Student: The target is an archaeal DUF192 domain-containing protein.

Target sequence: MILNKTKNIVITAEMRVCRSIPSKLRGLMFSRKITDTGLVFVFDKAERRGLHMLFVFFPIDLVFLDNRKRIIEIKEHFLPFTVYYPREKAKYVLELPDGAVKRSGTEIGDFIMF

Starting minibinder: MFERALRELRKLIAEGGMSERVTRQSVRTFERVHRRGLPFTAENVDRAAREYAREHGAPRTLELVLTAAWAFVDIYEALQ

Structure prediction before any mutation:
């Protein structure tokens, strides 16, 4: 599960960890809409990484975490076939169901457990 | 490396479908960056895509081309 530890609320019941290069490249491409599953992208070091939604057919929420799993940036309602260049360097990136951030009351500065 | 990354992107395009026009525009964008000897970074592909769209009066396809361009950057880095 993906838990907002600060607010003690479950963001998603299920998760998939994307650690390998093939899993990171594939991500949500050609997937069905996620509803209670989040993707956790794990990187070796914190970097500013552009994100794209090529062949992702539904909007999602993005949450960017530092190495302590603290939320440093949020992008809600990231649309299909668009790009996003984050302002912060992230160690982890969460791809969440559209609206999950708002429904959980999740905010910048909160800590995530997964 | 360029040609290998392009081949991988074409596999994704074959799987998901993308118009020949958008595909050609994307490839021309990547070729521009490659021919200039520039690194395949988000900034360089973004600039090249916008230049090409402006030169050819192709603003309607630009967002798709940008999305494909950033996917190309990811593939290129993965093959390093």
């Amino acid at each position: 599960m993906i838990l907002n530890k600060t607010k003690n609320i479950v963001i998603t019941a299920e998760m998939r960890v994307c650690r390998s290069i093939p899993s990171k490249l594939r991500g949500l491409m050609f997937s069905r809409k996620i509803t209670d599953t989040g993707l956790v992208f794990v990187f070796d070091k914190a970097e500013r990484r552009g994100l794209h939604m090529l062949f992702v057919f539904f909007p999602i929420d993005l949450v960017f975490l530092d190495n302590r799993k603290r939320i440093i940036e949020i992008k809600e309602h990231f649309l299909p076939f668009t790009v996003y260049y984050p302002r912060e360097k992230a160690k982890y990136v969460l791809e969440l169901p559209d609206g999950a951030v708002k429904r959980s009351g999740t905010e910048i500065g909160d800590f995530i457990m997964f | 490396m360029f040609e290998r990354a392009l081949r991988e992107l074409r596999k994704l395009i074959a799987e998901g479908g993308m118009s020949e026009r958008v595909t050609r525009q994307s490839v021309r964008t990547f070729e521009r960056v490659h021919r200039r000897g520039l690194p395949f970074t988000a900034e360089n592909v973004d600039r090249a895509a916008r230049e090409y769209a402006r030169e050819h009066g192709a603003p309607r396809t630009l967002e798709l081309v940008l999305t494909a361009a950033w996917a190309f950057v990811d593939i290129y880095e993965a093959l390093q």

Every structure and effect on binding discussed here comes from computation, not experiment.

Does changing binder Leu12 to Trp and Thr67 to Leu push affinity up or down? Leu12 touches target Met29 and Phe55; Thr67 meets target Met53, Leu54 and Phe81, hydrogen-bonding to Phe81's backbone.

Tutor: Far down, by prediction, so the start remains the working design. No reliable pose emerges; the larger side chains may crowd the interface.

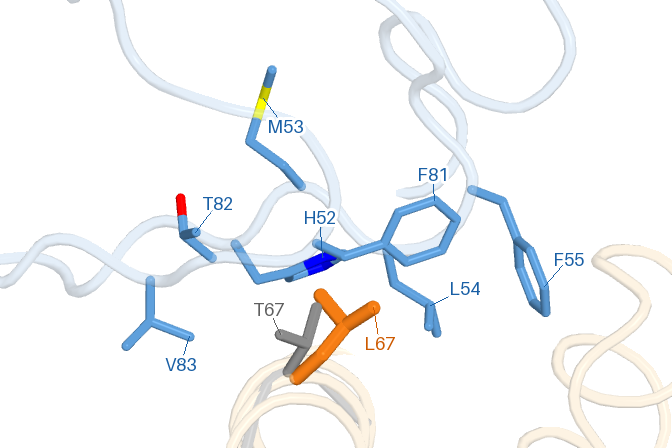
Thr67 to Leu is overlaid on the earlier pose, old side chain gray, new orange, and target residues, including Leu54 and Phe81, blue. Each close-up shows one of several predicted models, with close polar atoms joined by dashes; the text goes by what most predictions agree on, which may be fewer bonds.

Student: Does the variant with Thr67 to Met and Ala71 to Lys lose affinity? Both sit on binder helix 4, with Ala71 against target His52 and Leu54.

Tutor: Yes, predicted affinity falls sharply, and the binder's placement is uncertain. Burying a charged lysine could be costly, though methionine may contribute.

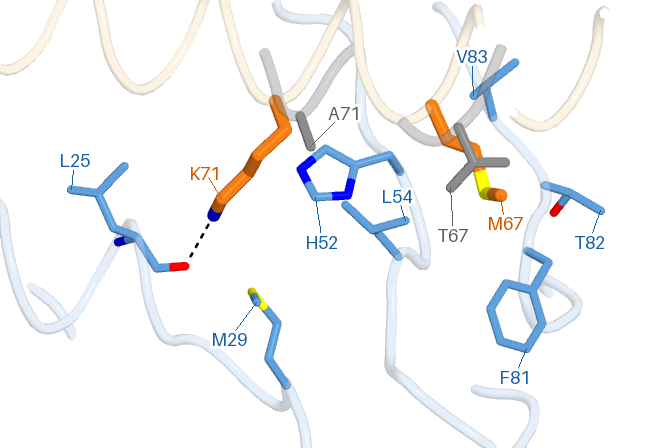
Thr67 to Met and Ala71 to Lys appear with target His52, Leu54 and Phe81.

Student: Glu15, on binder helix 1, forms a salt bridge with target Arg26 and touches target Phe30. Is binding lower or higher after Glu15 to Arg?

Tutor: Much lower in the model, with no dependable pose. This particular design may rely on the salt bridge, which arginine cannot form with another arginine.

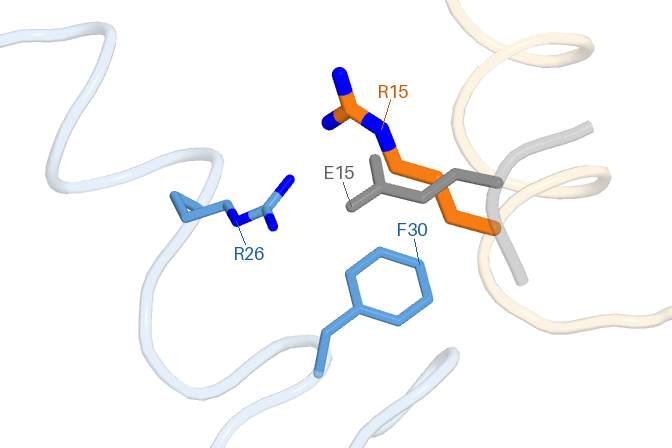
Glu15 to Arg is overlaid on the earlier pose beside target Arg26 and Phe30.

Student: Would Gly16 to Val with Ala78 to Phe mature affinity? Binder Gly16 grazes target Phe30 and Phe55, and Ala78 rests against target Leu25.

Tutor: No, computed affinity erodes badly. Without a trustworthy structure, I can only suspect that one or both positions lack room.

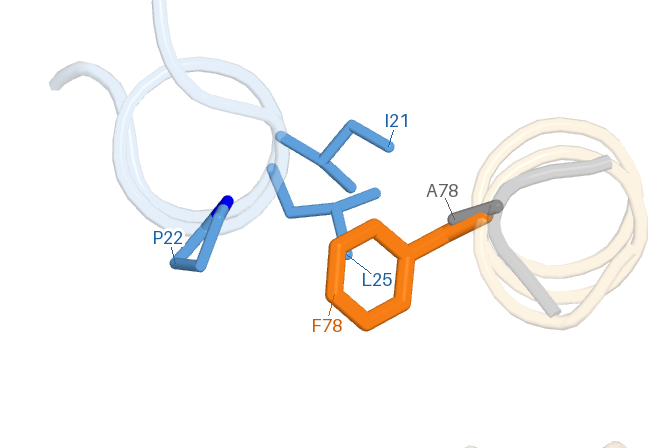
Ala78 to Phe is overlaid on the earlier pose near target Ile21, Pro22 and Leu25.

Student: Which way do Ala71 to Leu and Ile75 to Lys move affinity? Binder Ala71 meets target His52 and Leu54, while Ile75 only brushes target Leu25.

Tutor: Steeply down, the prediction says, with no settled pose. Leucine may be too big, or lysine too polar for its hydrophobic neighbor.

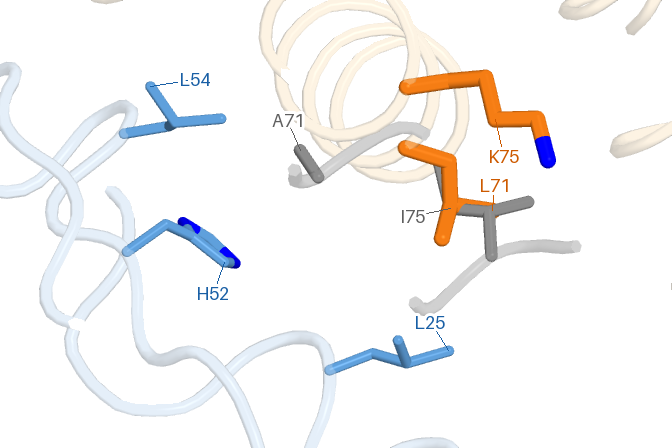
Ala71 to Leu and Ile75 to Lys appear with target Leu25, His52 and Leu54.

Student: Binder Thr67 and Ala71 both touch target Leu54. Is affinity lost with Thr67 to Ile and Ala71 to Tyr?

Tutor: Yes, a large loss is predicted, and the contacts are unresolved. Position 71 may need to stay small, although it has not changed alone.

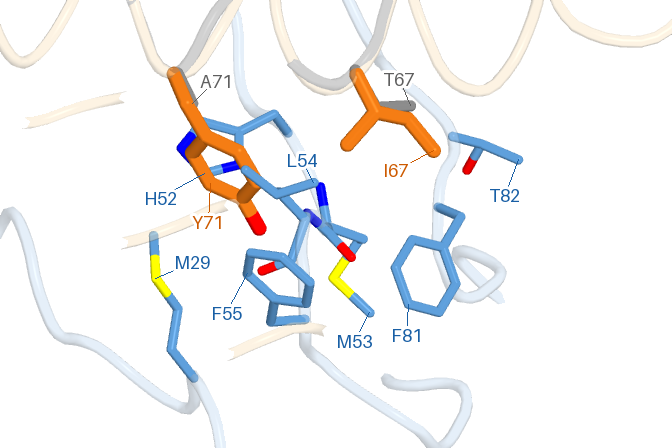
Thr67 to Ile and Ala71 to Tyr are overlaid on the earlier pose near target His52, Leu54 and Phe81.

Student: Is binding lower or higher after Ile13 to Leu and Glu63 to Asn? Binder Ile13 hardly reaches target Phe55, and Glu63 lies against target Thr82.

Tutor: Predicted binding is much higher, and this becomes the working design. Leu13 now packs against target Phe55, as does binder Met18, while Asn63 just skims target Phe81. Binder Leu12 gains target Phe30. Thr67 gains target Thr82 but loses Met53 and the backbone hydrogen bond, and binder Ala71 loses target Leu54. Leucine branches farther from the backbone than isoleucine and may fit the Phe55 ring better, but either replacement could be responsible.

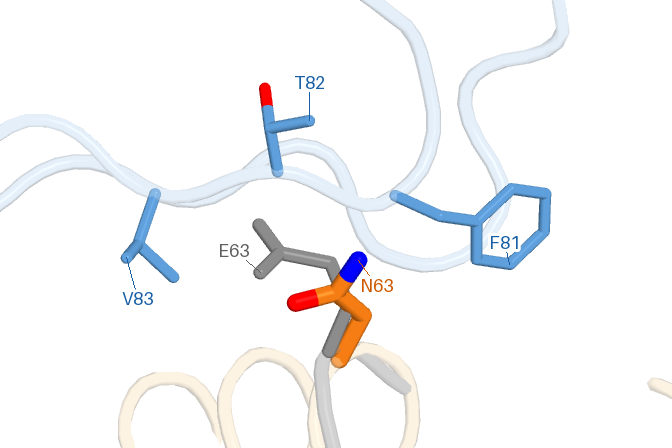
Glu63 to Asn appears with target Phe81, Thr82 and Val83.

Student: Would Asp74 to Glu with Glu77 to Tyr count as affinity-maturing? Binder Asp74 hydrogen-bonds to target His52; Glu77 has no lasting contact.

Tutor: No, expected affinity drops greatly, leaving no credible pose. Glutamate keeps the charge, but its extra length may spoil the hydrogen bond. The tyrosine could also be at fault.

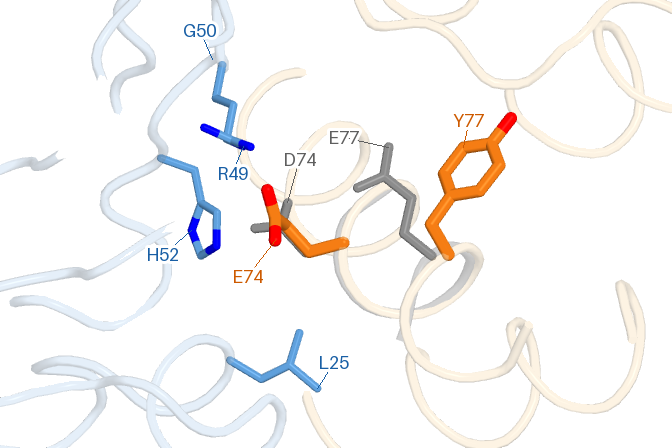
Asp74 to Glu and Glu77 to Tyr appear with target Arg49 and His52.

Student: Does the variant with Glu15 to Val and Ala71 to Pro lose affinity? Binder Glu15 still contacts target Arg26 and Phe30, and Ala71 touches target His52.

Tutor: Yes, heavily, in the prediction. The new contacts are unknown, but proline lacks the backbone hydrogen a helix needs and could distort helix 4. Valine also gives up the charge.

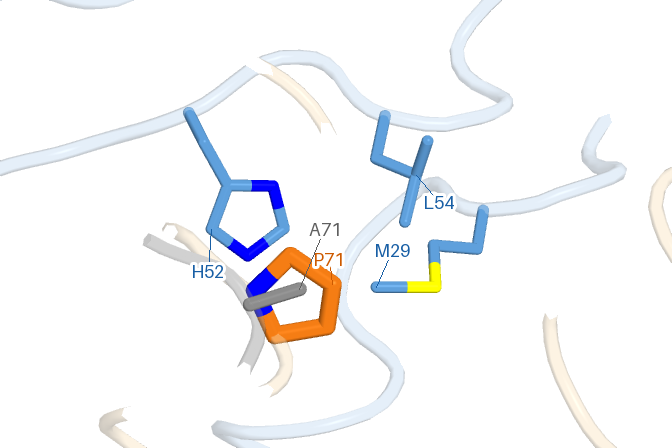
Ala71 to Pro is overlaid on the earlier pose near target Met29, His52 and Leu54.

Student: Do Thr67 to Trp and Trp70 to His send affinity up or down? Binder Thr67 touches target Leu54, Phe81 and Thr82; Trp70 covers target Gly50, His52, Val83, Tyr84 and Tyr85.

Tutor: Far down, as modelled, with no reliable placement. Histidine probably cannot cover those strands as tryptophan does, and position 67 may not accommodate a large ring.

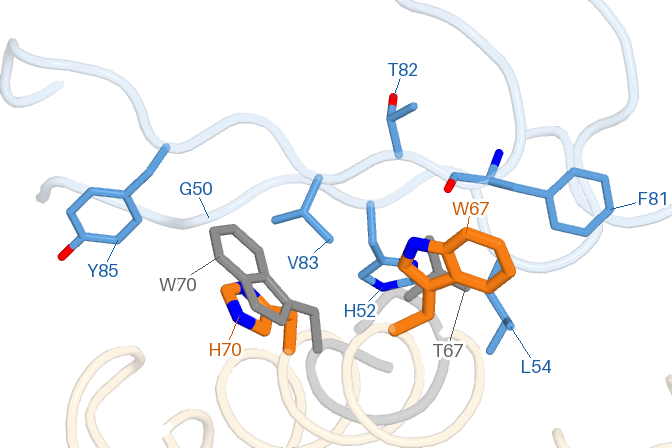
Thr67 to Trp and Trp70 to His appear with target His52, Phe81, Val83 and Tyr85.

Student: Binder Gly16 lightly touches target Phe30 and Phe55, as Ile75 does target Leu25. Is binding lower or higher after Gly16 to Leu and Ile75 to Phe?

Tutor: Much lower, by prediction, and the pose is uncertain. Both variants that enlarge Gly16 fare poorly, so a light contact may not mean spare room.

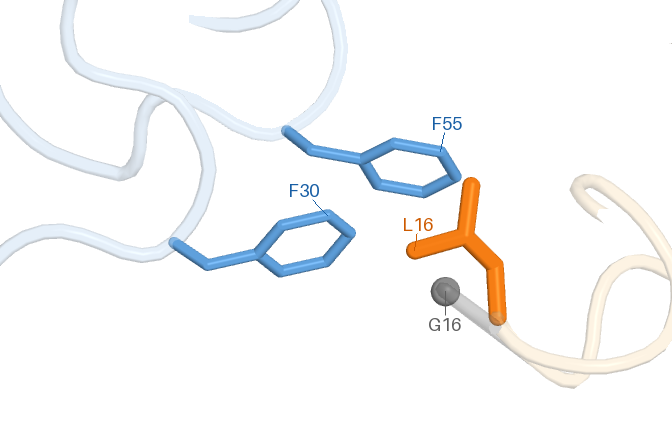
Gly16 to Leu is overlaid on the earlier pose beside target Phe30 and Phe55.

Student: Would Thr67 to Phe with Glu77 to Tyr mature affinity? Binder Thr67 sits among target Leu54, Phe81 and Thr82, while Glu77 has no regular partner.

Tutor: No, computed affinity erodes severely, without a dependable pose. Crowding at position 67 would fit the other bulky replacements there, though Tyr77 also appears only in poor variants.

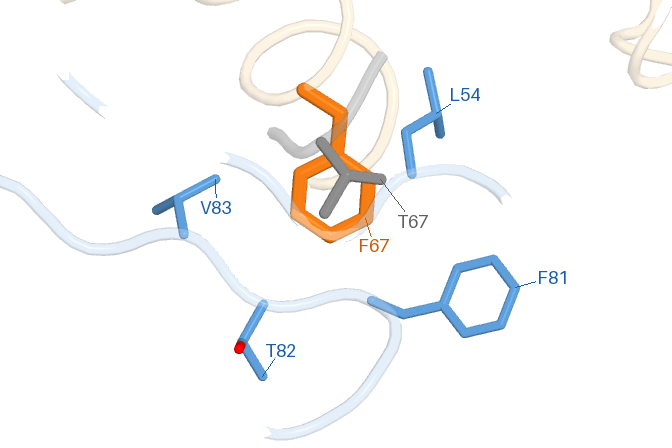
Thr67 to Phe appears with target Leu54, Phe81 and Thr82.

Student: Is affinity lost with Leu12 to Ile and Thr67 to Ala? Binder Leu12 touches target Met29, Phe30 and Phe55, and Thr67 has the same neighbors as before.

Tutor: Yes, a loss is predicted, though less severe. Ile12 keeps only target Phe55, and Ala67 keeps target Leu54 and Phe81 but loses Thr82. Thinner packing is the likely cause.

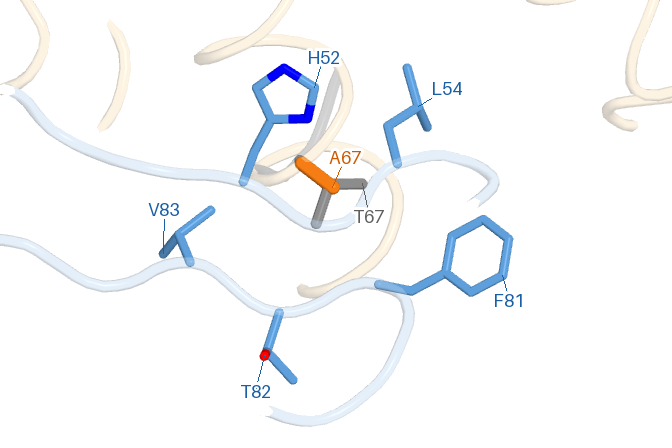
Thr67 to Ala appears with target Leu54, Phe81 and Thr82.

Student: Which way does affinity go with Glu15 to Arg and Asp46 to Ser? Binder Glu15 pairs with target Arg26 and touches target Phe30; Asp46, on helix 3, makes no consistent target contact.

Tutor: Up, in the prediction, and both join the working design. Arg15 keeps target Phe30 but has no salt bridge, so the contacts don't explain the gain. Arginine alone fares badly in the starting design; Ser46, or the presence of Leu13 and Asn63, may make the difference.

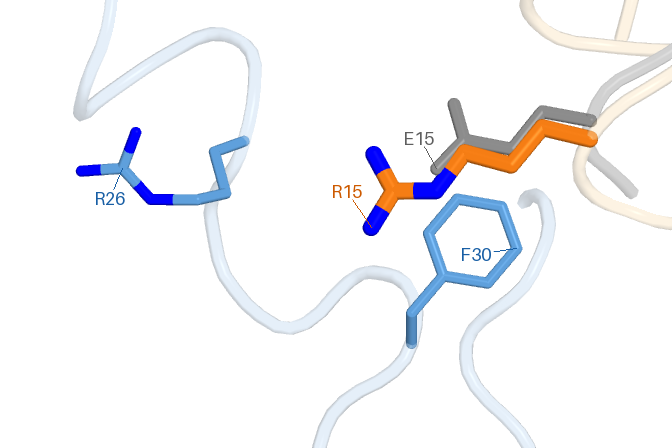
Glu15 to Arg appears with target Arg26 and Phe30.

Student: The binder's own Phe30, on helix 2, has no stable contact with the target. Is binding lower or higher after Phe30 to Leu?

Tutor: Higher, as computed, so the working design takes it. Leu30 makes no steady contact either, but binder Leu13 gains target Leu54, and Thr67 gains target Val83. The smaller side chain may let the helices settle differently.

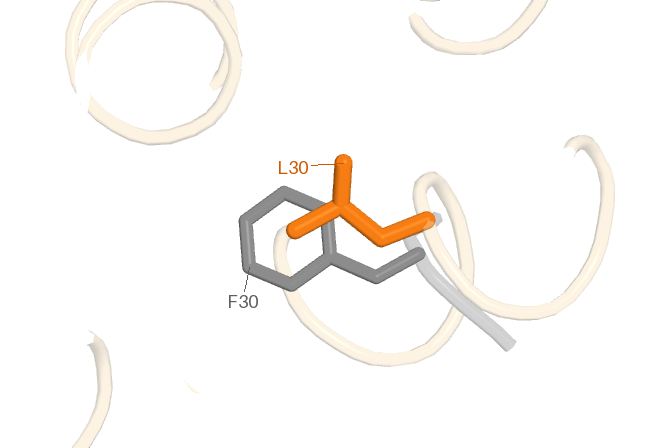
Binder Phe30 to Leu is shown, with no target residue near enough to draw.

Student: Would Arg15 to Pro with Glu77 to Asp be affinity-maturing? Binder Arg15 leans on target Phe30, and Glu77 still lacks a steady partner.

Tutor: No, predicted affinity erodes greatly. Neither new residue holds a target contact, and binder Leu12 also loses target Phe30. Proline probably disturbs helix 1.

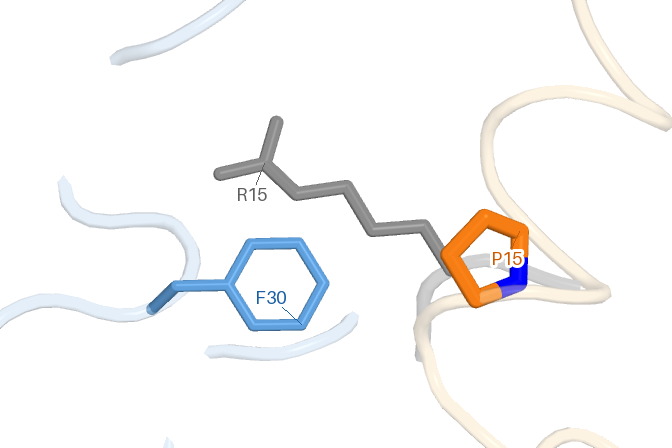
Arg15 to Pro appears with target Phe30.

Student: Which design ranks best overall?

Tutor: The one carrying Ile13 to Leu, Glu15 to Arg, Phe30 to Leu, Asp46 to Ser and Glu63 to Asn. Its interface is confidently modelled, and its predicted binding is far better than the start's.

Its sequence: MFERALRELRKLLARGGMSERVTRQSVRTLERVHRRGLPFTAENVSRAAREYAREHGAPRTLNLVLTAAWAFVDIYEALQ

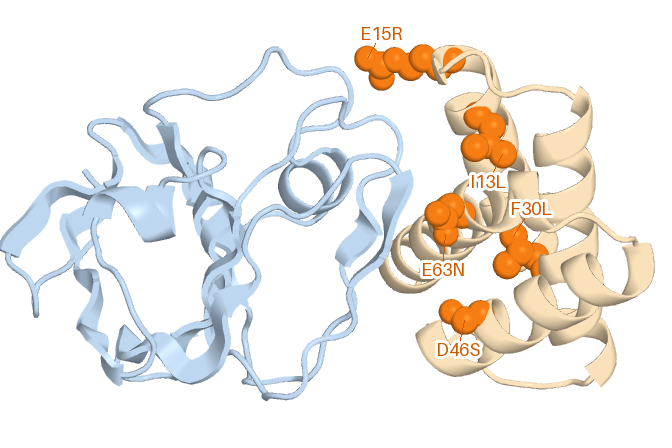
The whole complex shows the target pale blue, the binder pale orange, and side chains differing from the start as orange spheres.

Student: What does this target want from a binder?

Tutor: The predictions favor hydrophobic packing from two helices. On helix 1, leucines at 12 and 13, helped by nearby Met18, cover target Met29, Phe30, Leu54 and Phe55. Position 15 suits a long side chain against target Phe30, with the acceptable charge depending on context.

On helix 4, they favor Leu64 against target Phe81, a modest threonine at 67, and broad Trp70 across the target's strands. Small Ala71 and hydrogen-bonding Asp74 meet target His52, and Ala78 meets target Leu25. Away from the interface, leucine is preferred at binder position 30.

They disfavor prolines in these helices and extra bulk at binder positions 16, 67 and 71, though those warnings all rest on paired replacements.